Mutating a nanobody against the chaperone SecB

The target is the protein export chaperone SecB from Bacteroidota, possibly a single domain of it: MSNPSTSNIQFESFSVRESHIKFNEPGKYKINIQFTPKGYIFINLNQFHLKLDVNIKDAEDKFEIKLSTISVFTYPEEASVDEYKQSLFILNAPAIVFPYIRAYISSLTALSGMPTLTLPTLNMANLGEELKANLSEVLD

The starting binder is a nanobody: QVQLQESGGGLVQPGGSLRLSCAASGTVDASLAAGWYRQAPGKERELVASILPGDKTKYAESVEGRFTISRDNVKNTLYLQMNSLKPEDTAMYYCRDYYDDSWGQGTQVTVSS

This is the structural model for those sequences.
């Protein structure tokens, strides 16, 4: 029953480093959502940084949101980085961050005079596979 | 694409000080997670100091207590204050942006006894 996963990765912070919204007129648009994940493992500092960029746009370039986000996690000194690269870094970290992105976009659209846009639940497995292909170990 | 430009190197006597600067541009995240490295002739490039978001820093044992890494987030500029310089600190010094994996061209530091 006891699962140490709650003590194995600690969410420290989420920040939106750059935020862009444009639209021709307020309204609902049929959107496509693209995530671009990159992960950075700071070996000697026991940190994992998730850069998760989001691009939301319609097919006719009438509406667009771009976000650049950075999330910082810490992990135990004794952790197996090779094991975490297959699990916690690519699945749990994005799942922790996604609700923050969803809330940001909902607030951004509502405060911009748009109908509130709330992102749907996403398949974390597909995002995790792309993230796994974009992990870097940093000798710090 | 992040661009990095080091400056502040030069010739200094043992016990002297230098302050290196690394001007970063190209993204809002330039120099946010960054470090200083050095390479002496015939040796491998080695970490000198790193700084991560939240002012988390780490130093090579050989420079701890003598060197200080810092960042000006408004100017996107990374600094290395080098005090109590020794001849073994002689090297080409490079800044590195971790997120873009970009390097500067380097600035030479020479400590002559």
């Amino acid at each position: 029953m006891s699962n140490p996963s709650t003590s194995n990765i600690q969410f420290e912070s989420f920040s939106v480093r750059e935020s862009h919204i444009k639209f021709n007129e307020p309204g609902k648009y049929k959107i496509n959502i693209q995530f671009t994940p990159k992960g950075y493992i700071f070996i000697n500092l026991n940190q994992f940084h998730l850069k998760l960029d989001v691009n939301i746009k319609d097919a006719e370039d009438k509406f667009e949101i771009k976000l650049s986000t950075i999330s910082v996690f810490t992990y135990p000194e004794e952790a197996s980085v090779d094991e975490y690269k297959q699990s916690l870094f690519i699945l749990n970290a994005p799942a922790i961050v996604f609700p923050y992105i969803r809330a940001y976009i909902s607030s951004l659209t509502a405060l911009s005079g748009m109908p509130t846009l709330t992102l749907p639940t996403l398949n974390m497995a597909n995002l995790g596979e792309e993230l796994k292909a974009n992990l870097s170990e940093v000798l710090d | 694409q992040v661009q990095l430009q080091e400056s502040g190197g030069g010739l200094v006597q043992p016990g002297g000080s230098l302050r290196l600067s690394c001007a970063a541009s190209g993204t809002v995240d330039a120099s946010l997670a960054a470090g200083w490295y050095r390479q002496a002739p015939g040796k491998e490039r080695e970490l000198v100091a790193s700084i991560l978001p939240g002012d988390k820093t780490k130093y090579a044992e050989s420079v701890e207590g003598r060197f200080t890494i810092s960042r000006d987030n408004v100017k996107n500029t990374l600094y290395l204050q080098m005090n109590s310089l020794k001849p073994e600190d002689t090297a080409m010094y490079y800044c590195r942006d971790y997120y873009d994996d970009s390097w500067g061209q380097g600035t030479q530091v020479t400590v002559s006894s």

The site spans target strands bearing aromatic Tyr40, Phe42 and His49, aliphatic Ile70, Val72 and Val138, and positively charged Arg17 and Lys51, with Leu45 and Asp140 in loops. The nanobody meets it with its three binding loops, CDR1, CDR2 and CDR3. Numbering is sequential along each chain and follows no antibody scheme. All structures and outcomes here are computed, and none has been checked by experiment.

Round 1 changes the starting binder's aspartate 29 to leucine and leucine 52 to isoleucine. Asp29, in CDR1, forms salt bridges with target Arg17 and Lys51, while Leu52, in CDR2, rests against target Phe42, Leu45 and His49. Predicted binding is weaker. Ile52 keeps those neighbors, but Leu29 finds no lasting partner and the binder shifts. Either mutation could be responsible, and neither is kept.

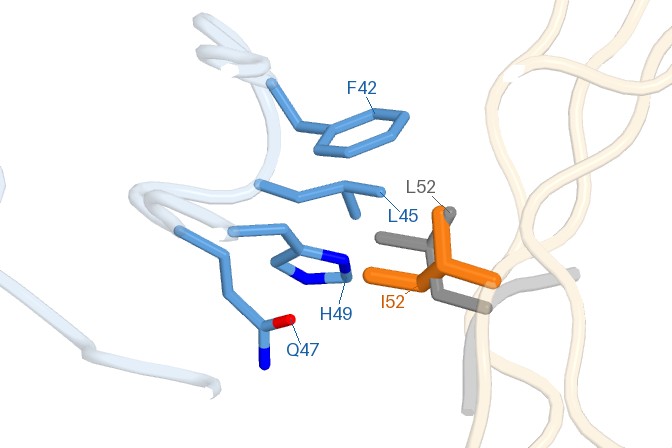
Leucine 52 to isoleucine near target Phe42, Leu45 and His49, with the old side chain gray, the new one orange and target residues blue. These views use one predicted model apiece and draw its polar contacts as dashes; a bond that most other predictions lack is treated as absent in the text.

Round 2 makes leucine 52 to isoleucine alone, at the same contact with target Phe42, Leu45 and His49. It underperforms the starting design in silico, so that design remains the current lead. The local contacts survive, but binder Val28 loses its backbone hydrogen bond to target Arg17. Isoleucine branches closer to the backbone than leucine, which may alter how the nanobody sits.

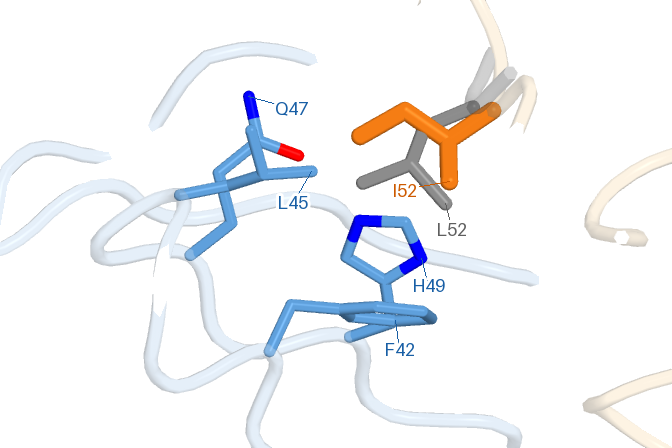
Leucine 52 to isoleucine beside target Phe42, Leu45, Gln47 and His49.

Round 3 changes lysine 58 to tyrosine in CDR2, where the lysine touches target Leu45. Predicted binding is about the same, and the lysine stays. The ring also reaches target Asn44, but lost contacts elsewhere with target Arg17 and Lys51 may offset that.

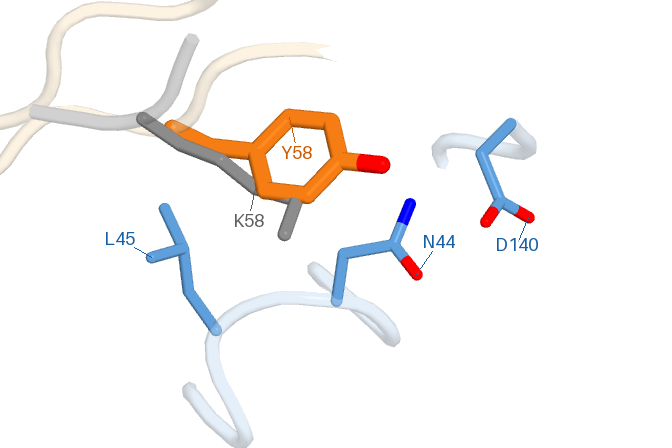
Lysine 58 to tyrosine with target Asn44, Leu45 and Asp140.

Round 4 changes proline 53 to leucine, at a CDR2 position lying against target His49. The design is predicted to bind better and becomes the current lead. Leu53 keeps that contact and extends to target Val72, while binder Ala33 settles against target Phe42. The longer side chain probably covers hydrophobic surface beyond proline's reach.

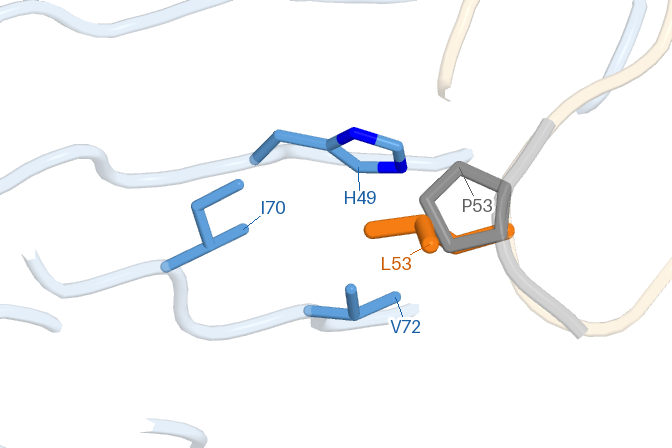
Proline 53 to leucine with target His49, Ile70 and Val72.

Round 5 changes tyrosine 99 to glutamate in CDR3. The tyrosine sits among target Tyr40, His49, Lys51 and Ile70, hydrogen bonding to His49 and, through its backbone, to Tyr40. Predicted binding is far weaker, and the mutation is dropped. The nanobody can no longer be placed reliably, so its new contacts are unknown. A smaller, charged side chain presumably cannot replace the ring's broad packing.

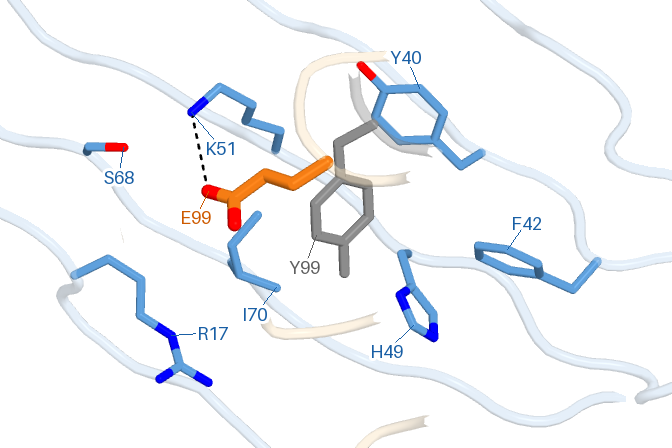
Tyrosine 99 to glutamate with target Tyr40, His49, Lys51 and Ile70.

Round 6 changes aspartate 101 to asparagine, at a CDR3 position with no persistent target contact. The prediction is essentially unchanged, and the current lead stands. Asparagine finds no partner either, suggesting that this charge matters little to the interface.

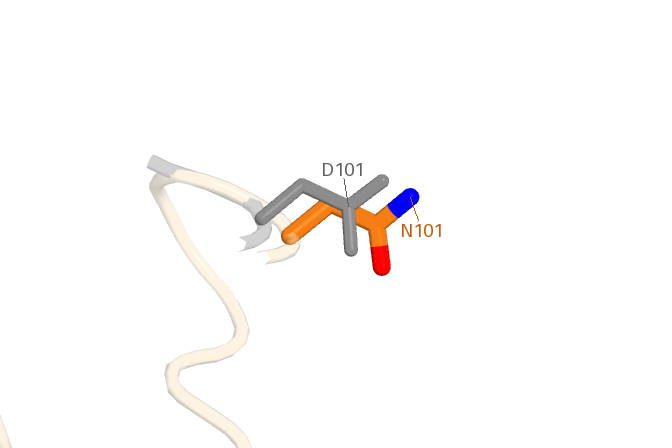
Aspartate 101 to asparagine, with no target residue close enough to draw.

Round 7 changes tyrosine 98 to histidine in CDR3, where the tyrosine lies against target Phe42, Val138 and Asp140. The variant underperforms heavily in silico and is set aside. His98 retains the hydrophobic neighbors but loses target Asp140, and binder Asp29 loses its salt bridge to target Lys51. The smaller, more polar ring may brace the whole interface less well.

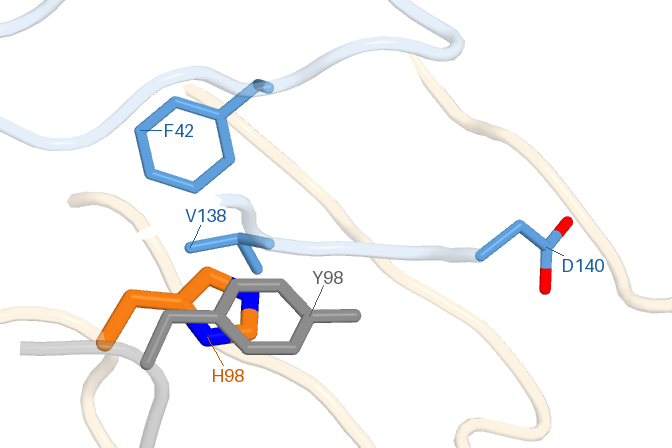
Tyrosine 98 to histidine with target Phe42, Val138 and Asp140.

Round 8 changes threonine 57 to lysine and lysine 58 to arginine in CDR2. Thr57 only grazes target Leu45, while Lys58 rests on it. The pair outperforms the current lead in silico, and both are carried forward. Lys57 remains peripheral, whereas Arg58 touches target Asn44 and Leu45 and hydrogen bonds to the backbone of target Asp140. Arginine's reach and hydrogen bond donors offer a plausible explanation, but neither mutation is tested alone.

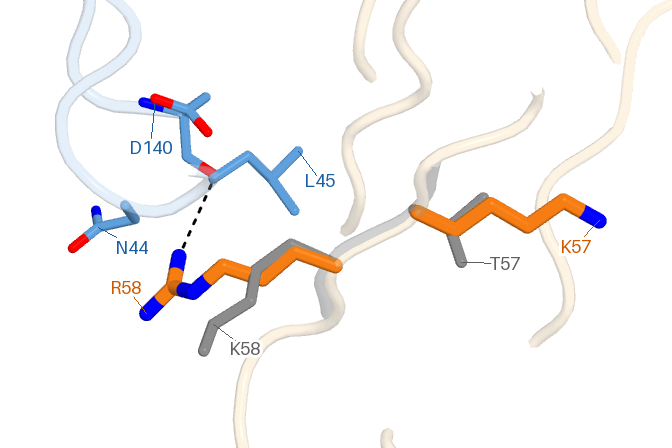
Threonine 57 to lysine and lysine 58 to arginine with target Asn44, Leu45 and Asp140.

Round 9 changes valine 28 to isoleucine in CDR1, where the valine contacts target Arg17 and Glu18. Predicted binding holds level, so valine stays. Ile28 still touches target Glu18 and trades packing against Arg17 for a backbone hydrogen bond to it, apparently an even exchange.

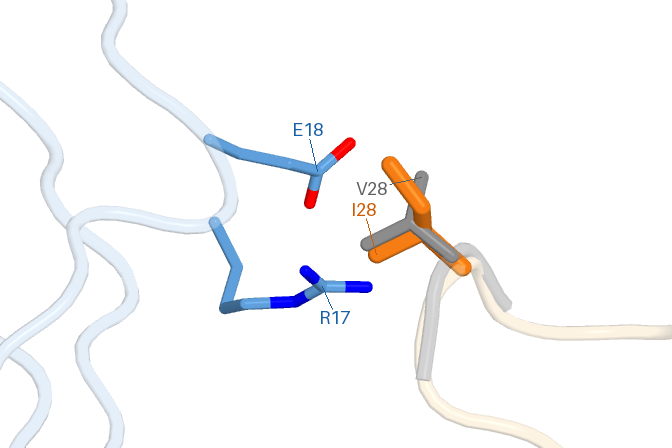
Valine 28 to isoleucine with target Arg17 and Glu18.

Round 10 changes the binder's aspartate 29 to tryptophan. The aspartate pairs with target Arg17 and Lys51 and touches Ile70. This design is predicted to bind far worse and is discarded. Despite its size, Trp29 makes no stable target contact, and hydrogen bonds from binder Tyr37 and Ser50 to the target's C-terminal backbone disappear. Losing the charge pairing is a likely cause.

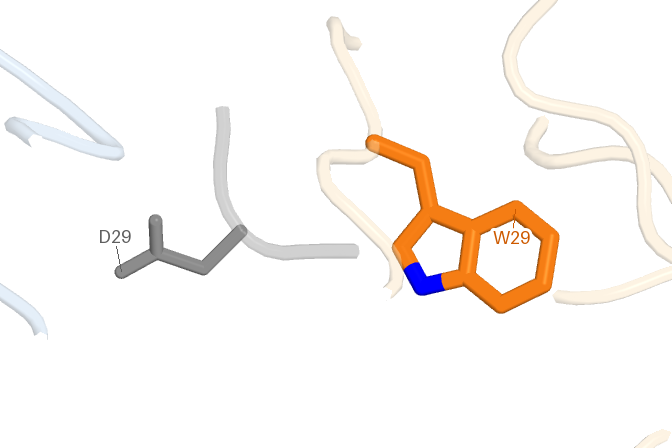
Aspartate 29 to tryptophan, with the old binder laid onto the new pose and no target residue near enough to draw.

Round 11 changes the binder's leucine 32 to valine and leucine 52 to histidine. Leu32, in CDR1, brushes target Arg17 and Ile70, while Leu52 now sits against target Phe42, Leu45 and Gln47. Predicted binding is much weaker, and neither is kept. Val32 only skims target Arg17. His52 exchanges target Gln47 for a hydrogen bond to Asp140, which also gains a salt bridge from binder Arg58. These polar contacts may not repay the loss of hydrophobic bulk, though the two mutations cannot be separated.

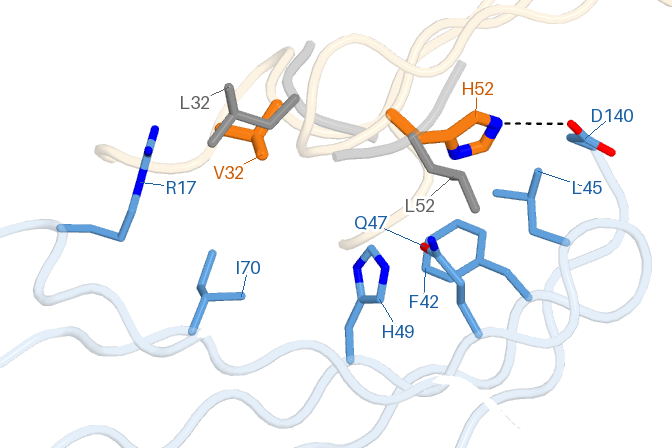
Leucine 32 to valine and leucine 52 to histidine with target Arg17, Phe42, Leu45 and Asp140.

Round 12 changes the binder's leucine 32 to phenylalanine and tyrosine 98 to glycine. Leu32 lightly touches target Arg17 and Ile70, and Tyr98 covers target Phe42, Val138 and Asp140. The design underperforms by a wide margin in silico and is dropped. Phe32 packs against target Arg17, Ile70 and Val72, but Gly98 hardly reaches the surface, the binder shifts, and its Asp29 no longer pairs with target Lys51. Given round 7, the missing tyrosine is the likelier cause, leaving Phe32's own effect unknown.

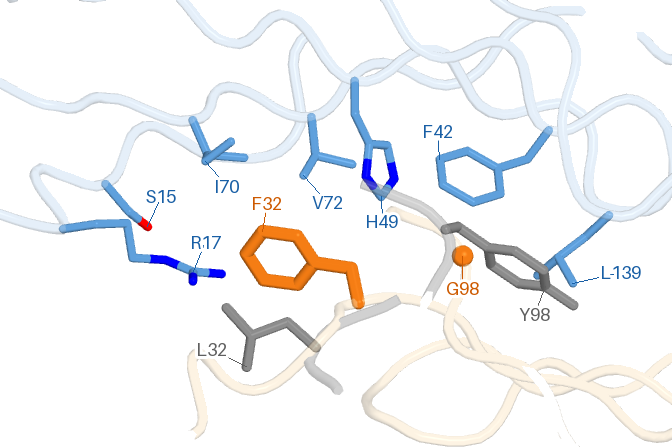
Leucine 32 to phenylalanine and tyrosine 98 to glycine with target Arg17, Phe42, Ile70 and Val72.

Round 13 changes alanine 33 to glycine in CDR1, removing a methyl group that touches target Phe42. Predicted binding is far weaker, so alanine stays. No dependable arrangement of the complex emerges. Glycine may leave a gap against the target's ring, loosen the binder's loop, or both.

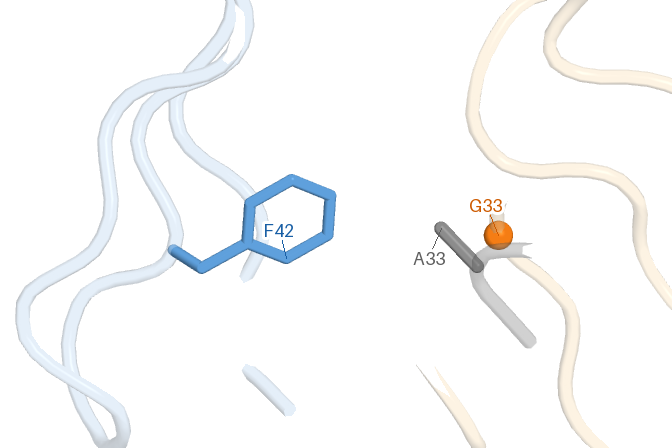
Alanine 33 to glycine with target Phe42.

Round 14 changes the binder's aspartate 29 to asparagine, at the salt bridges to target Arg17 and Lys51. The variant is predicted to bind much worse and is not kept. Asn29 touches target Arg17 and hydrogen bonds to its backbone, but both salt bridges are gone. Because asparagine is nearly the same size as aspartate, this points to charge, which leucine and tryptophan also lack.

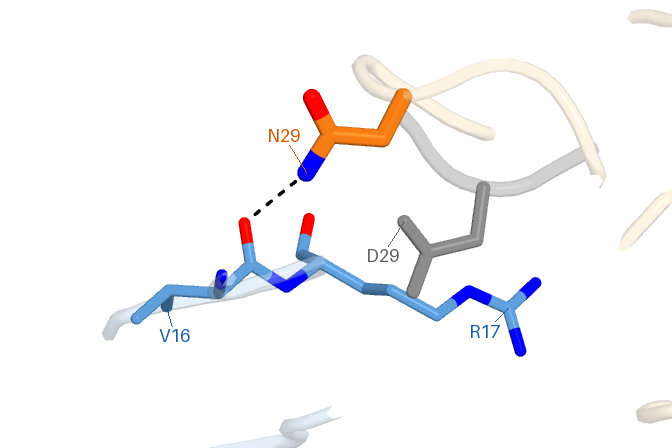
Aspartate 29 to asparagine with target Val16 and Arg17, the old binder laid onto the new pose.

Round 15 changes the binder's leucine 53 to phenylalanine, where the leucine contacts target His49 and Val72. The two designs perform about equally in silico, and leucine remains. Phe53 keeps target Val72, reaches Glu12 and Ser13, and makes a backbone hydrogen bond to Gln47. It leaves target His49, however, and binder Asp29 loses target Lys51 and Ile70, so gains and losses may cancel.

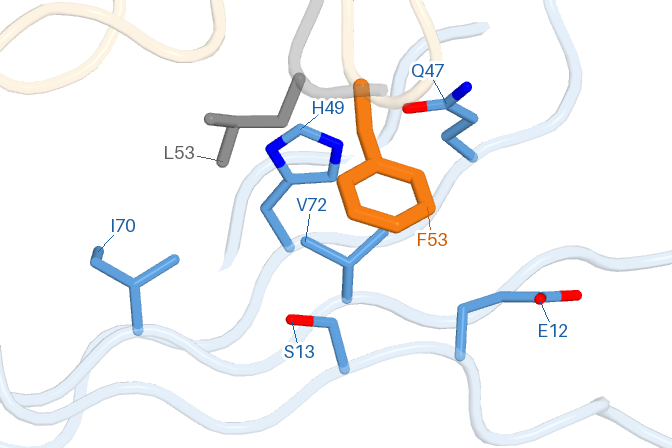
Leucine 53 to phenylalanine with target Glu12, Ser13, His49 and Val72.

Round 16 changes serine 31 to isoleucine in CDR1, where the serine has no regular target partner. Predicted binding is stronger, making this the current lead. Ile31 has no regular partner either. Elsewhere, binder Leu53 gains a backbone hydrogen bond to target Gln47, while some contacts with the target's C terminus lapse. The contacts do not clearly explain the gain, although an effect on loop shape is possible.

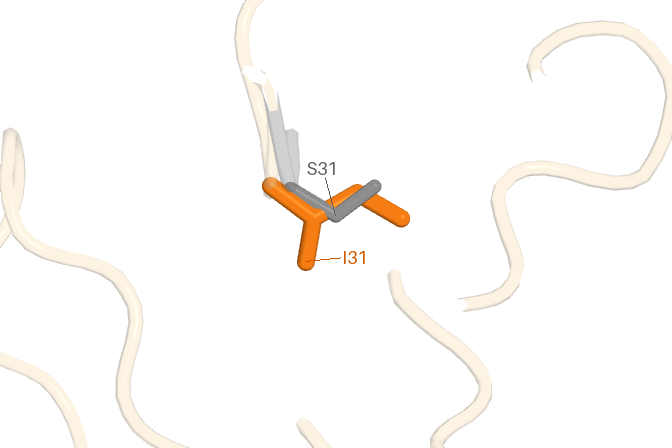
Serine 31 to isoleucine, with no target residue close enough to draw.

Round 17 changes the binder's leucine 53 to tyrosine and tyrosine 98 to aspartate. Leu53 meets target Gln47, His49 and Val72, and Tyr98 meets target Phe42, Val138 and Asp140. The pair greatly underperforms in silico and is discarded. Tyr53 sits much as phenylalanine does, adding a hydrogen bond to the backbone of target Glu12. Asp98 keeps only target Phe42, and CDR1 loses contacts with target Arg17 and Glu18. Earlier rounds suggest position 98 as the cause, since a charge now faces hydrophobic surface, but neither mutation is isolated.

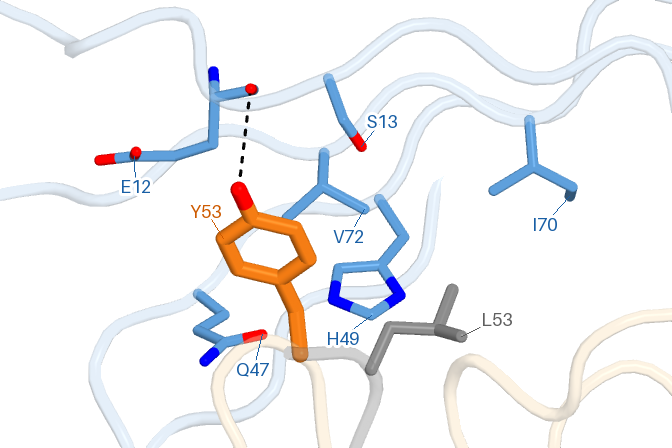
Leucine 53 to tyrosine with target Glu12, Ser13, Gln47 and Val72.

The best design overall comes from round 16 and carries serine 31 to isoleucine, proline 53 to leucine, threonine 57 to lysine and lysine 58 to arginine. It is predicted to bind far better than the starting nanobody, with a confidently modelled interface.

Its sequence is: QVQLQESGGGLVQPGGSLRLSCAASGTVDAILAAGWYRQAPGKERELVASILLGDKKRYAESVEGRFTISRDNVKNTLYLQMNSLKPEDTAMYYCRDYYDDSWGQGTQVTVSS

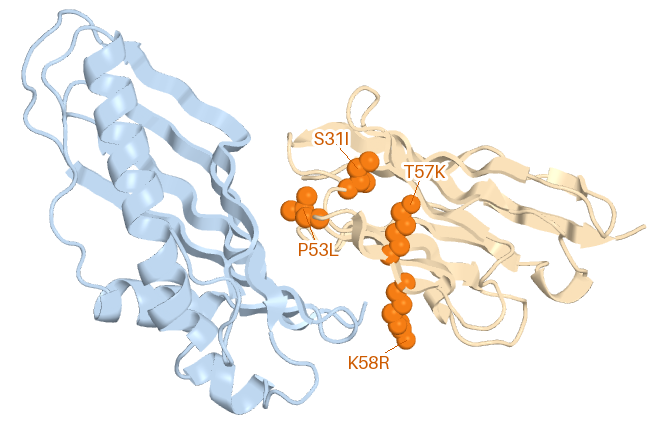
The final complex, with the target pale blue, the binder pale orange and side chains that differ from the start as orange spheres.

Against this target, the predictions favor a binder that combines a well-placed negative charge with broad aromatic and aliphatic packing. Binder Asp29 supplies the charge opposite target Arg17 and Lys51. In CDR3, Tyr98 covers target Phe42 and Val138, while Tyr99 packs against and hydrogen bonds to target Tyr40 and His49. Around target Phe42, the preferred binder residues are alanine at 33 and leucine at 52. Binder position 53 suits a hydrophobic side chain long enough to reach target Val72, with phenylalanine offering no advantage over leucine. Binder Lys57 and Arg58 are favored as a pair, and Ile31 for reasons that remain unclear.

The predictions argue against neutralizing binder position 29, replacing either of those tyrosines with a smaller or charged residue, putting glycine at 33, or using isoleucine at 52. New contacts bring little predicted benefit when they come at the expense of the existing salt bridges and hydrophobic packing.